Variants of a minibinder against ribosomal RNA large subunit methyltransferase H

The binder covers a surface of helices and loops on bacterial ribosomal RNA large subunit methyltransferase H, where a stretch near the start of the chain lies beside the C-terminal region. Aromatic, aliphatic and charged side chains all line this patch.

Target sequence: MKITFIVVGSLKASYYRDAVSDYFKRLSRYMRVDVVEVREAAGSIKMPVSDSLRKEAGRILEKVSTSDIVVACADSGKGFTSKGFSTFIEGQMSAGCKNLVFIVGGSYGLHPSVIEAAHTVLSLSRMTLPHDLARLVLFEQVYRAFTIIKGEPYSH

Starting minibinder, 68 residues: QDERGNELIDFAEFMMEEVARLRALEDAGEVEEESMDEETFDELLDIFKELDKDKSGYITYGDFERFQ

This is the structural model for those sequences.
Amino acid sequence: MKITFIVVGSLKASYYRDAVSDYFKRLSRYMRVDVVEVREAAGSIKMPVSDSLRKEAGRILEKVSTSDIVVACADSGKGFTSKGFSTFIEGQMSAGCKNLVFIVGGSYGLHPSVIEAAHTVLSLSRMTLPHDLARLVLFEQVYRAFTIIKGEPYSH
Amino acid sequence: QDERGNELIDFAEFMMEEVARLRALEDAGEVEEESMDEETFDELLDIFKELDKDKSGYITYGDFERFQ
Repeated sequence: MKITFIVVGSLKASYYRDAVSDYFKRLSRYMRVDVVEVREAAGSIKMPVSDSLRKEAGRILEKVSTSDIVVACADSGKGFTSKGFSTFIEGQMSAGCKNLVFIVGGSYGLHPSVIEAAHTVLSLSRMTLPHDLARLVLFEQVYRAFTIIKGEPYSH
Repeated sequence: QDERGNELIDFAEFMMEEVARLRALEDAGEVEEESMDEETFDELLDIFKELDKDKSGYITYGDFERFQ
């Protein structure tokens, strides 16, 4: 199985970029991991948020294959314990999933069409997180899930 | 980052611990949800930068505890 992260926009602060890069490197020791960055819709001050999100959704969904298992990150989604999330990921591997796709939105989240296309909607926190932190949390939680799946200590 | 002599906390761990702490306070009714905005998380980033004086991307667990 491969894991693909589809992410919207670039990380602003170097601390976020370095931390996400480190988790990407740690994950890559367990399996093939791809990161697909789609451009954030830099709207004019006249563009409604819904139109910007629709443009982003188009960019996201053209990167998704019908054979992919899609997990979208949104506040409305299901929360998991670390053990529960590891069981979810391991279940996809056992079911013969070829590509498990995690989608995390930009500053304004994800358009409903991305949520509707997802097989699972994941909530990373009961609190609304800034998108840079949400991306970091996603990478960390996927790494933690693999340490549990492999029976390894969490590396700091 | 000596795993035997020191407990090191990277930026991701620092942010995760602070999110968990703020969530616990919110659940207890001691903080309002509005205080969990982007400004609060930007302040946490600035705090980590201040504690990470050598710019290694790591702080000691002792530094983290003294901050709290």

Every structure and binding outcome here is computed, and none is measured. Each design is made from the parent sequence, meaning the best so far, and ranked against it. Residues belong to the binder unless marked as the target's.

Does D10→S make the predicted binder–target association less stable? No, stability is about the same. D10, on the first strand, forms a salt bridge with target R26 but lies near the like charge of target D22. Serine exchanges both for a hydrogen bond to target Y23, so gains and losses may cancel. The parent sequence keeps D10.

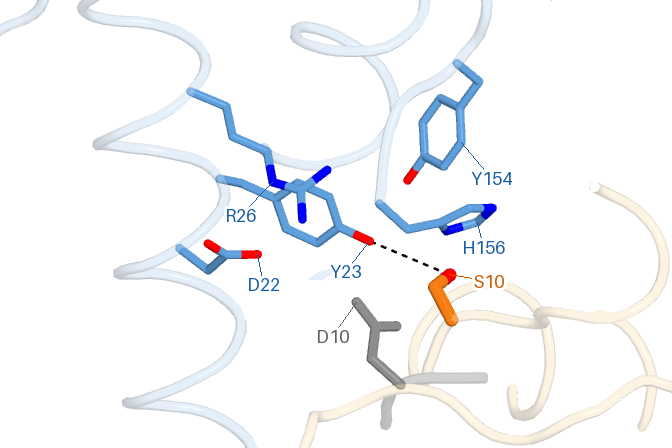
D10→S near target D22, Y23, R26, Y154 and H156, with the old side chain gray, the new one orange and target residues blue. These views use one predicted model apiece and draw its polar contacts as dashes; the text counts only contacts that most of the models share.

Can the K49→L design out-bind the parent sequence in the prediction? No, it falls short. K49, in the second helix, rests against target Y15. Leucine might seem a natural partner for a ring, but this design cannot be placed reliably on the target, leaving the cause unclear. K49 stays.

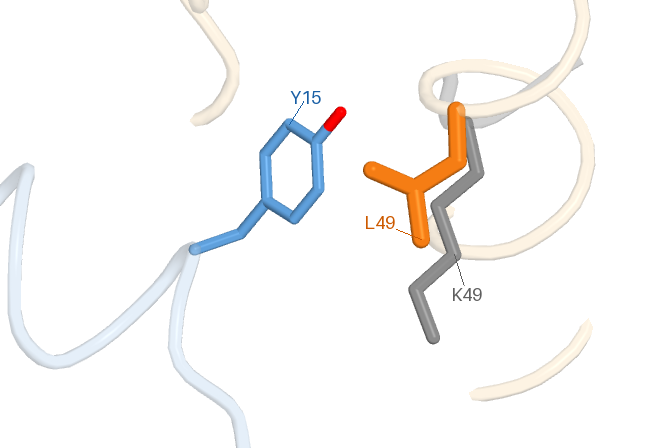
K49→L beside target Y15, with the variant laid onto the earlier pose.

Should we expect D52→K to leave binding intact, or change it? The prediction is a change for the worse. D52, in the loop after the second helix, hydrogen-bonds to target Y15. The new pose is uncertain, but lysine cannot accept a hydrogen bond from a tyrosine hydroxyl as aspartate can, which may explain the loss. The mutation is dropped.

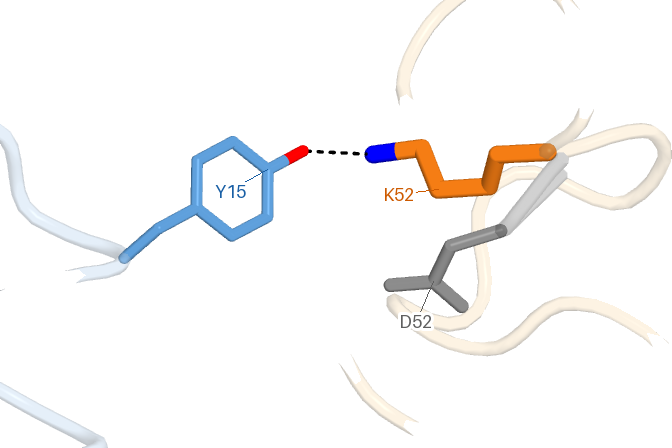
D52→K next to target Y15.

Is modelled complex formation favored or disfavored by M36→H together with F48→W? It is disfavored. M36, in the loop between the helices, touches target M127, and F48, in the second helix, lies against target Y15. Histidine adds polarity and tryptophan adds bulk, but no dependable pose emerges and neither can be blamed alone. Both are discarded.

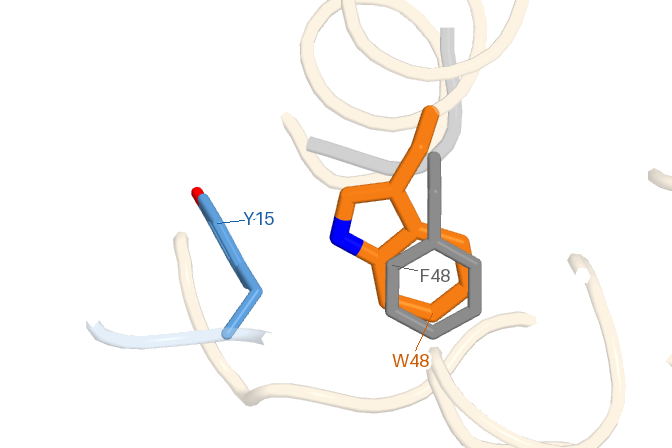
The F48→W mutation beside target Y15.

Can F11→L with L22→F be regarded as beneficial for engaging the target? Yes, the pair is predicted to be beneficial. Both lie in the first helix. L11 meets target Y15, Y16 and L136 just as F11 does, while F22 only grazes target M127, which L22 contacts more fully. A12 gains contact with target E140. The helix may settle more comfortably, though the credit cannot be divided. This design becomes the parent sequence.

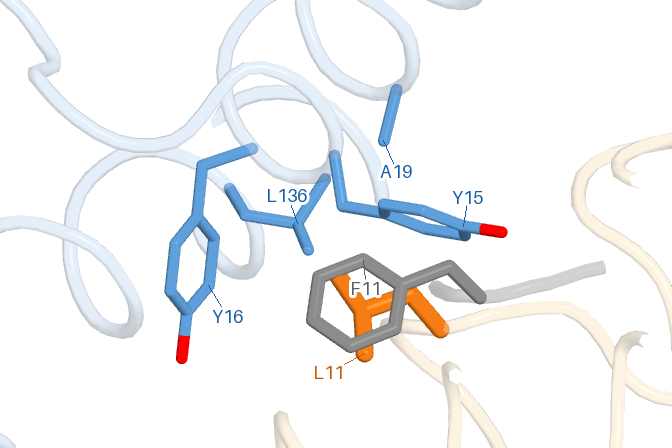
F11→L among target Y15, Y16, A19 and L136.

Does D52→Y make the computed association less stable? Yes, far less stable. In the parent sequence, D52 both hydrogen-bonds to target Y15 and nestles against it. The variant has no trustworthy pose, so it is only an inference that a bulky ring cannot stand in for the short carboxylate. D52 remains.

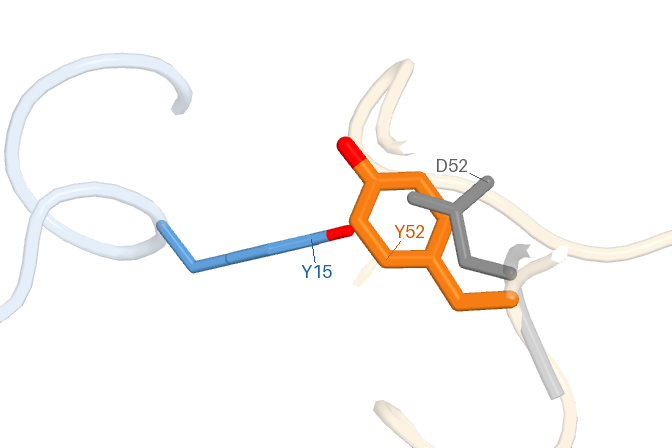
D52→Y near target Y15, with the variant superimposed on the earlier pose.

Can a design carrying F22→Y and D52→K out-bind the parent sequence? No, it is predicted to fall far short. The mutations add a hydroxyl to the ring that skims target M127 and remove the aspartate bonded to target Y15. The new placement is uncertain. D52→K is already unfavorable alone in the starting sequence and probably contributes, while the share of F22→Y is unknown. Neither is kept.

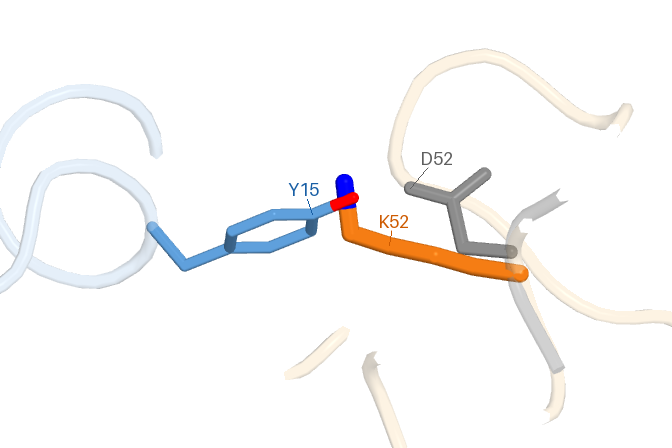
D52→K near target Y15, with the variant overlaid on the earlier pose.

Should we expect L45→P to preserve binding, or change it? Predicted binding changes greatly for the worse. L45, in the second helix, leans on target Y15, whereas proline makes no lasting target contact and the binder adopts a different pose. Proline lacks the backbone NH that a helix uses for hydrogen bonding, so it may distort the helix as well as remove a contact. L45 stays.

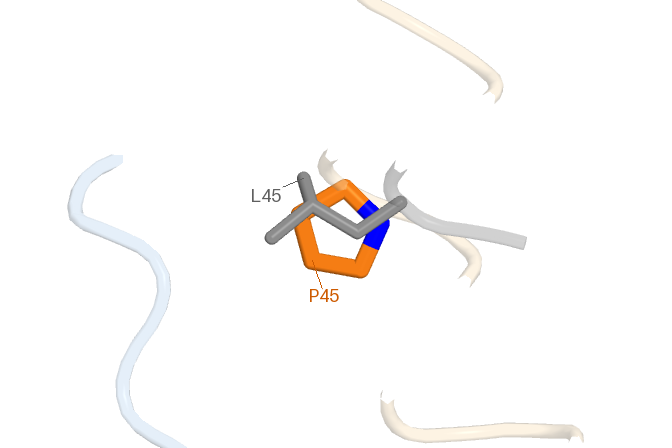
L45→P, with the old binder laid onto the new pose and no target residue close enough to draw.

Is complex formation favored or disfavored by D10→S now that L11 and F22 are present? The prediction favors it. In this parent sequence D10 hydrogen-bonds to target Y23, while serine only brushes target Y23 and H156. Elsewhere, M16 gains contact with target L129, and E13 approaches the like charge of target E140. Aspartate no longer has a salt bridge to give up, which may be why a formerly neutral mutation now helps. S10 is carried forward.

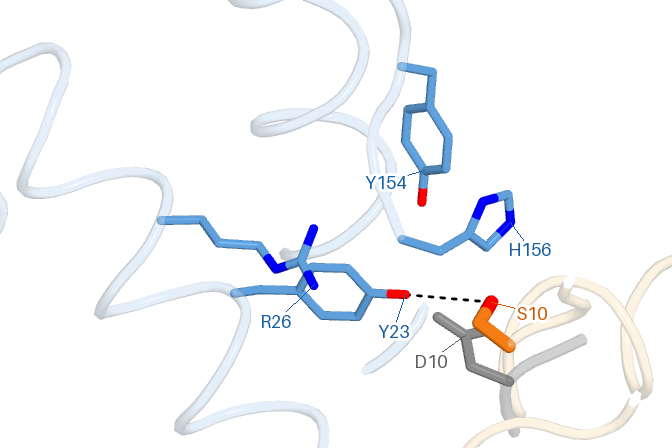
D10→S with target Y23, R26, Y154 and H156.

Can E26→V be regarded as beneficial for predicted engagement? Yes, it is beneficial. Neither side chain at this first-helix position keeps in contact with the target. However, R23 gains a hydrogen bond to the backbone of target R126, and E13 is no longer close to target E140. The benefit is plausibly indirect, through a small adjustment of the helix. V26 joins the parent sequence.

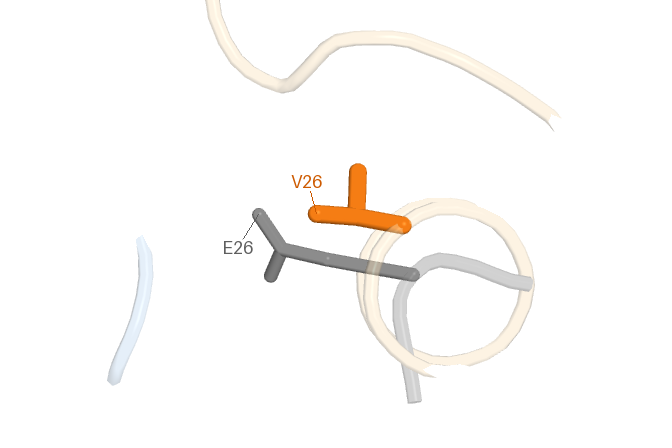
E26→V, with no target residue near enough to be shown.

Does L8→Q destabilize the modelled association? No, stability is about the same. Both residues at this first-strand position lie against target H156 and hydrogen-bond to it through their own backbone. Such a bond needs no particular side chain, which probably explains the tolerance. The parent sequence retains L8.

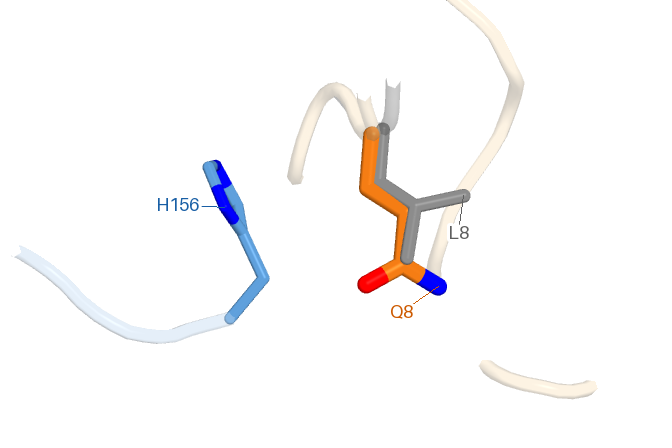
L8→Q beside target H156.

Can the F48→A design out-bind the parent sequence? No, its predicted binding is far weaker. Phenylalanine offers target Y15 a broad aromatic surface, which alanine's methyl group scarcely reaches. E13 also loses its packing with target H156 and again nears target E140. Uncovering target Y15 probably loosens the wider interface, and F48 is kept.

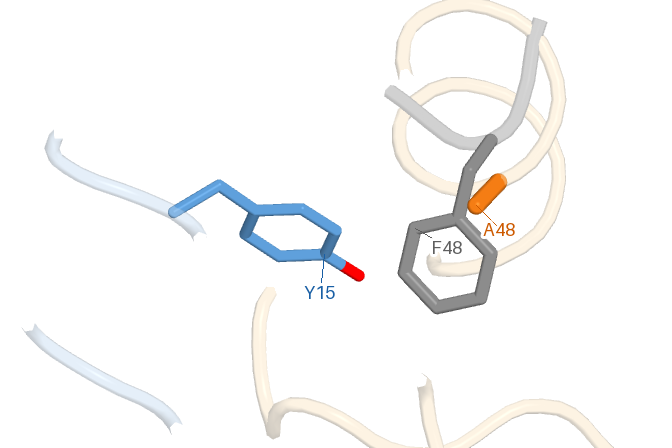
F48→A next to target Y15.

Should we expect V19→M with R23→L to leave binding intact? No, computed binding changes for the worse. In the first helix, V19 touches target M127 and L129, but methionine keeps only the former. Leucine preserves R23's contact with target R126 and M127 and removes a like-charge pairing, yet loses the hydrogen bond to the backbone of target R126. New contacts made by A12, M16 and E38 apparently fail to compensate. Neither mutation is isolated, and both are dropped.

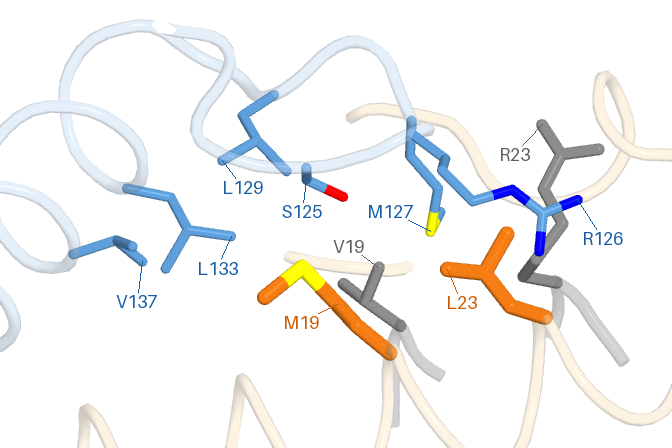
V19→M and R23→L with target S125, R126, M127, L129, L133 and V137.

Is predicted complex formation favored or disfavored by A12→L? It is disfavored. A12, in the first helix, fits against target L136 and E140. Leucine also reaches target Y23, but L8 loses its backbone hydrogen bond and packing with target H156, and S10 loses the hydrogen bond it now makes to target Y23. The extra bulk seems to push the neighboring strand away. A12 stays.

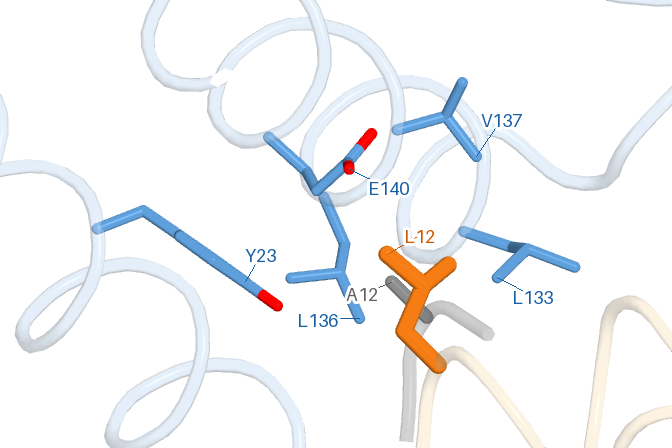
A12→L among target Y23, L133, L136, V137 and E140.

Can L45→V be counted as beneficial for engaging the target? No, it is predicted to be detrimental. L45 now spans target Y15 and Y16, while the shorter valine reaches only the latter, and D52 also stops resting against target Y15. As with proline, lost contact with that ring is a likely cause. The parent sequence is unchanged.

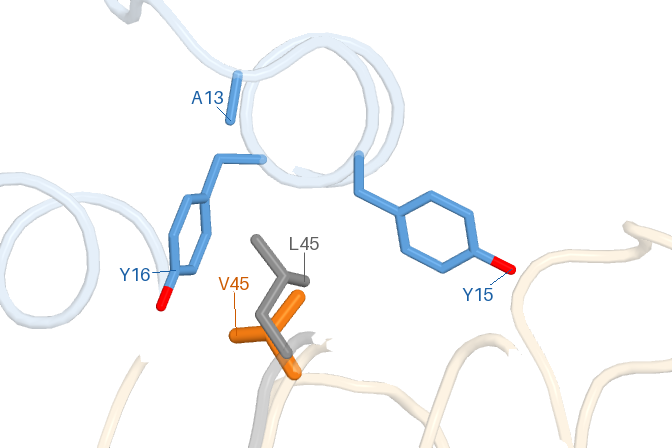
L45→V near target A13, Y15 and Y16.

Does E39→D make the association less stable? No, predicted stability is much the same. Neither residue at this second-helix position has a persistent target contact, and the charge is conserved, so the interface presumably feels little difference. E39 is retained.

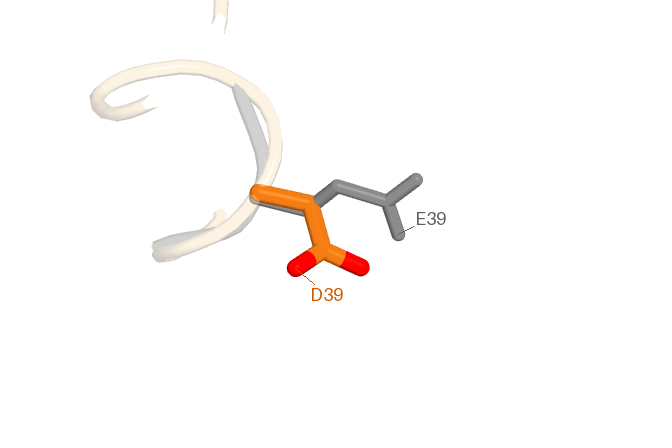
E39→D, with no target residue within drawing distance.

Can D52→Y out-bind the parent sequence once S10 and V26 are in place? No, it again falls far short in the prediction. Tyrosine still touches target Y15, but aspartate's hydrogen bond is gone. R23 also loses its bond to the backbone of target R126, while E13 gives up packing with target H156 and nears target E140. Together with the lysine result, this suggests that contact alone cannot replace a compact hydrogen-bond acceptor. D52 stays.

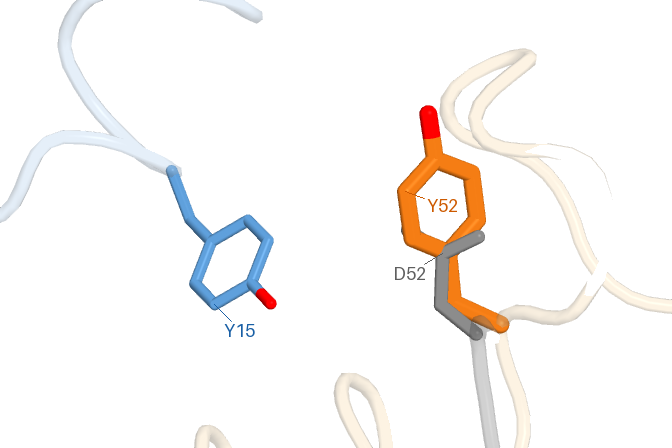
D52→Y beside target Y15.

Should we expect Y58→H to leave binding intact, or change it? Predicted binding is left essentially intact. Y58, on the second strand, hydrogen-bonds to target D22 and R26 and lies against target H156. Histidine keeps that last contact and hydrogen-bonds to the backbone of target H156 instead, apparently a fair exchange. The parent sequence keeps Y58.

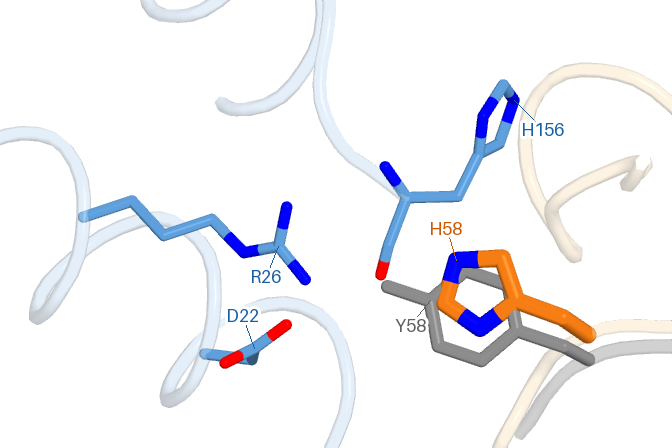
Y58→H with target D22, R26 and H156.

The best design overall carries D10→S, F11→L, L22→F and E26→V. It ranks far above the start, and its interface is predicted with confidence.

Final sequence: QDERGNELISLAEFMMEEVARFRALVDAGEVEEESMDEETFDELLDIFKELDKDKSGYITYGDFERFQ

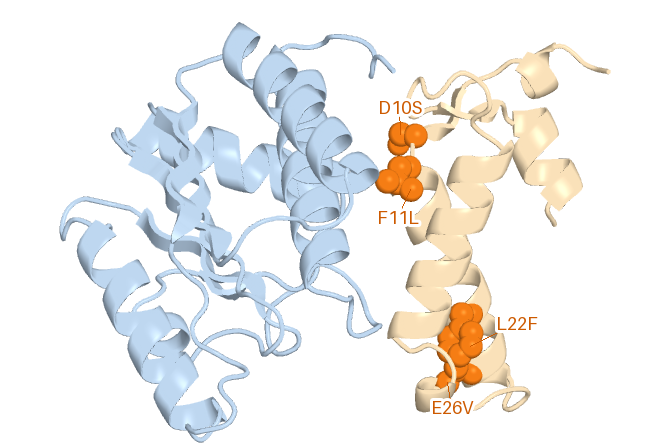
The whole final complex, with the target pale blue, the binder pale orange and side chains that differ from the start as orange spheres.

The predictions favor, above all, a binder that surrounds target Y15, with a leucine's reach at position 45, a phenylalanine ring at 48, lysine at 49 and a short hydrogen-bonding aspartate at 52. Along the first helix, nonpolar L11, M15, M16 and V19 cover target L136, L133, V137, L129 and M127, and a small residue at 12 appears to leave room for the adjoining strand to bond with target Y23 and H156. Farther along that helix, R23 bonds to the backbone of target R126 and D27 pairs with its charge.

The predictions also favor L11 and F22 as a pair, serine at 10 in their company, and valine at 26 despite its lack of direct contact. Positions 8, 39 and 58 tolerate the replacements tried. They disfavor proline or valine at 45, alanine at 48, leucine at 12 or 49, and lysine or tyrosine at 52, as well as the combinations M36→H with F48→W and V19→M with R23→L.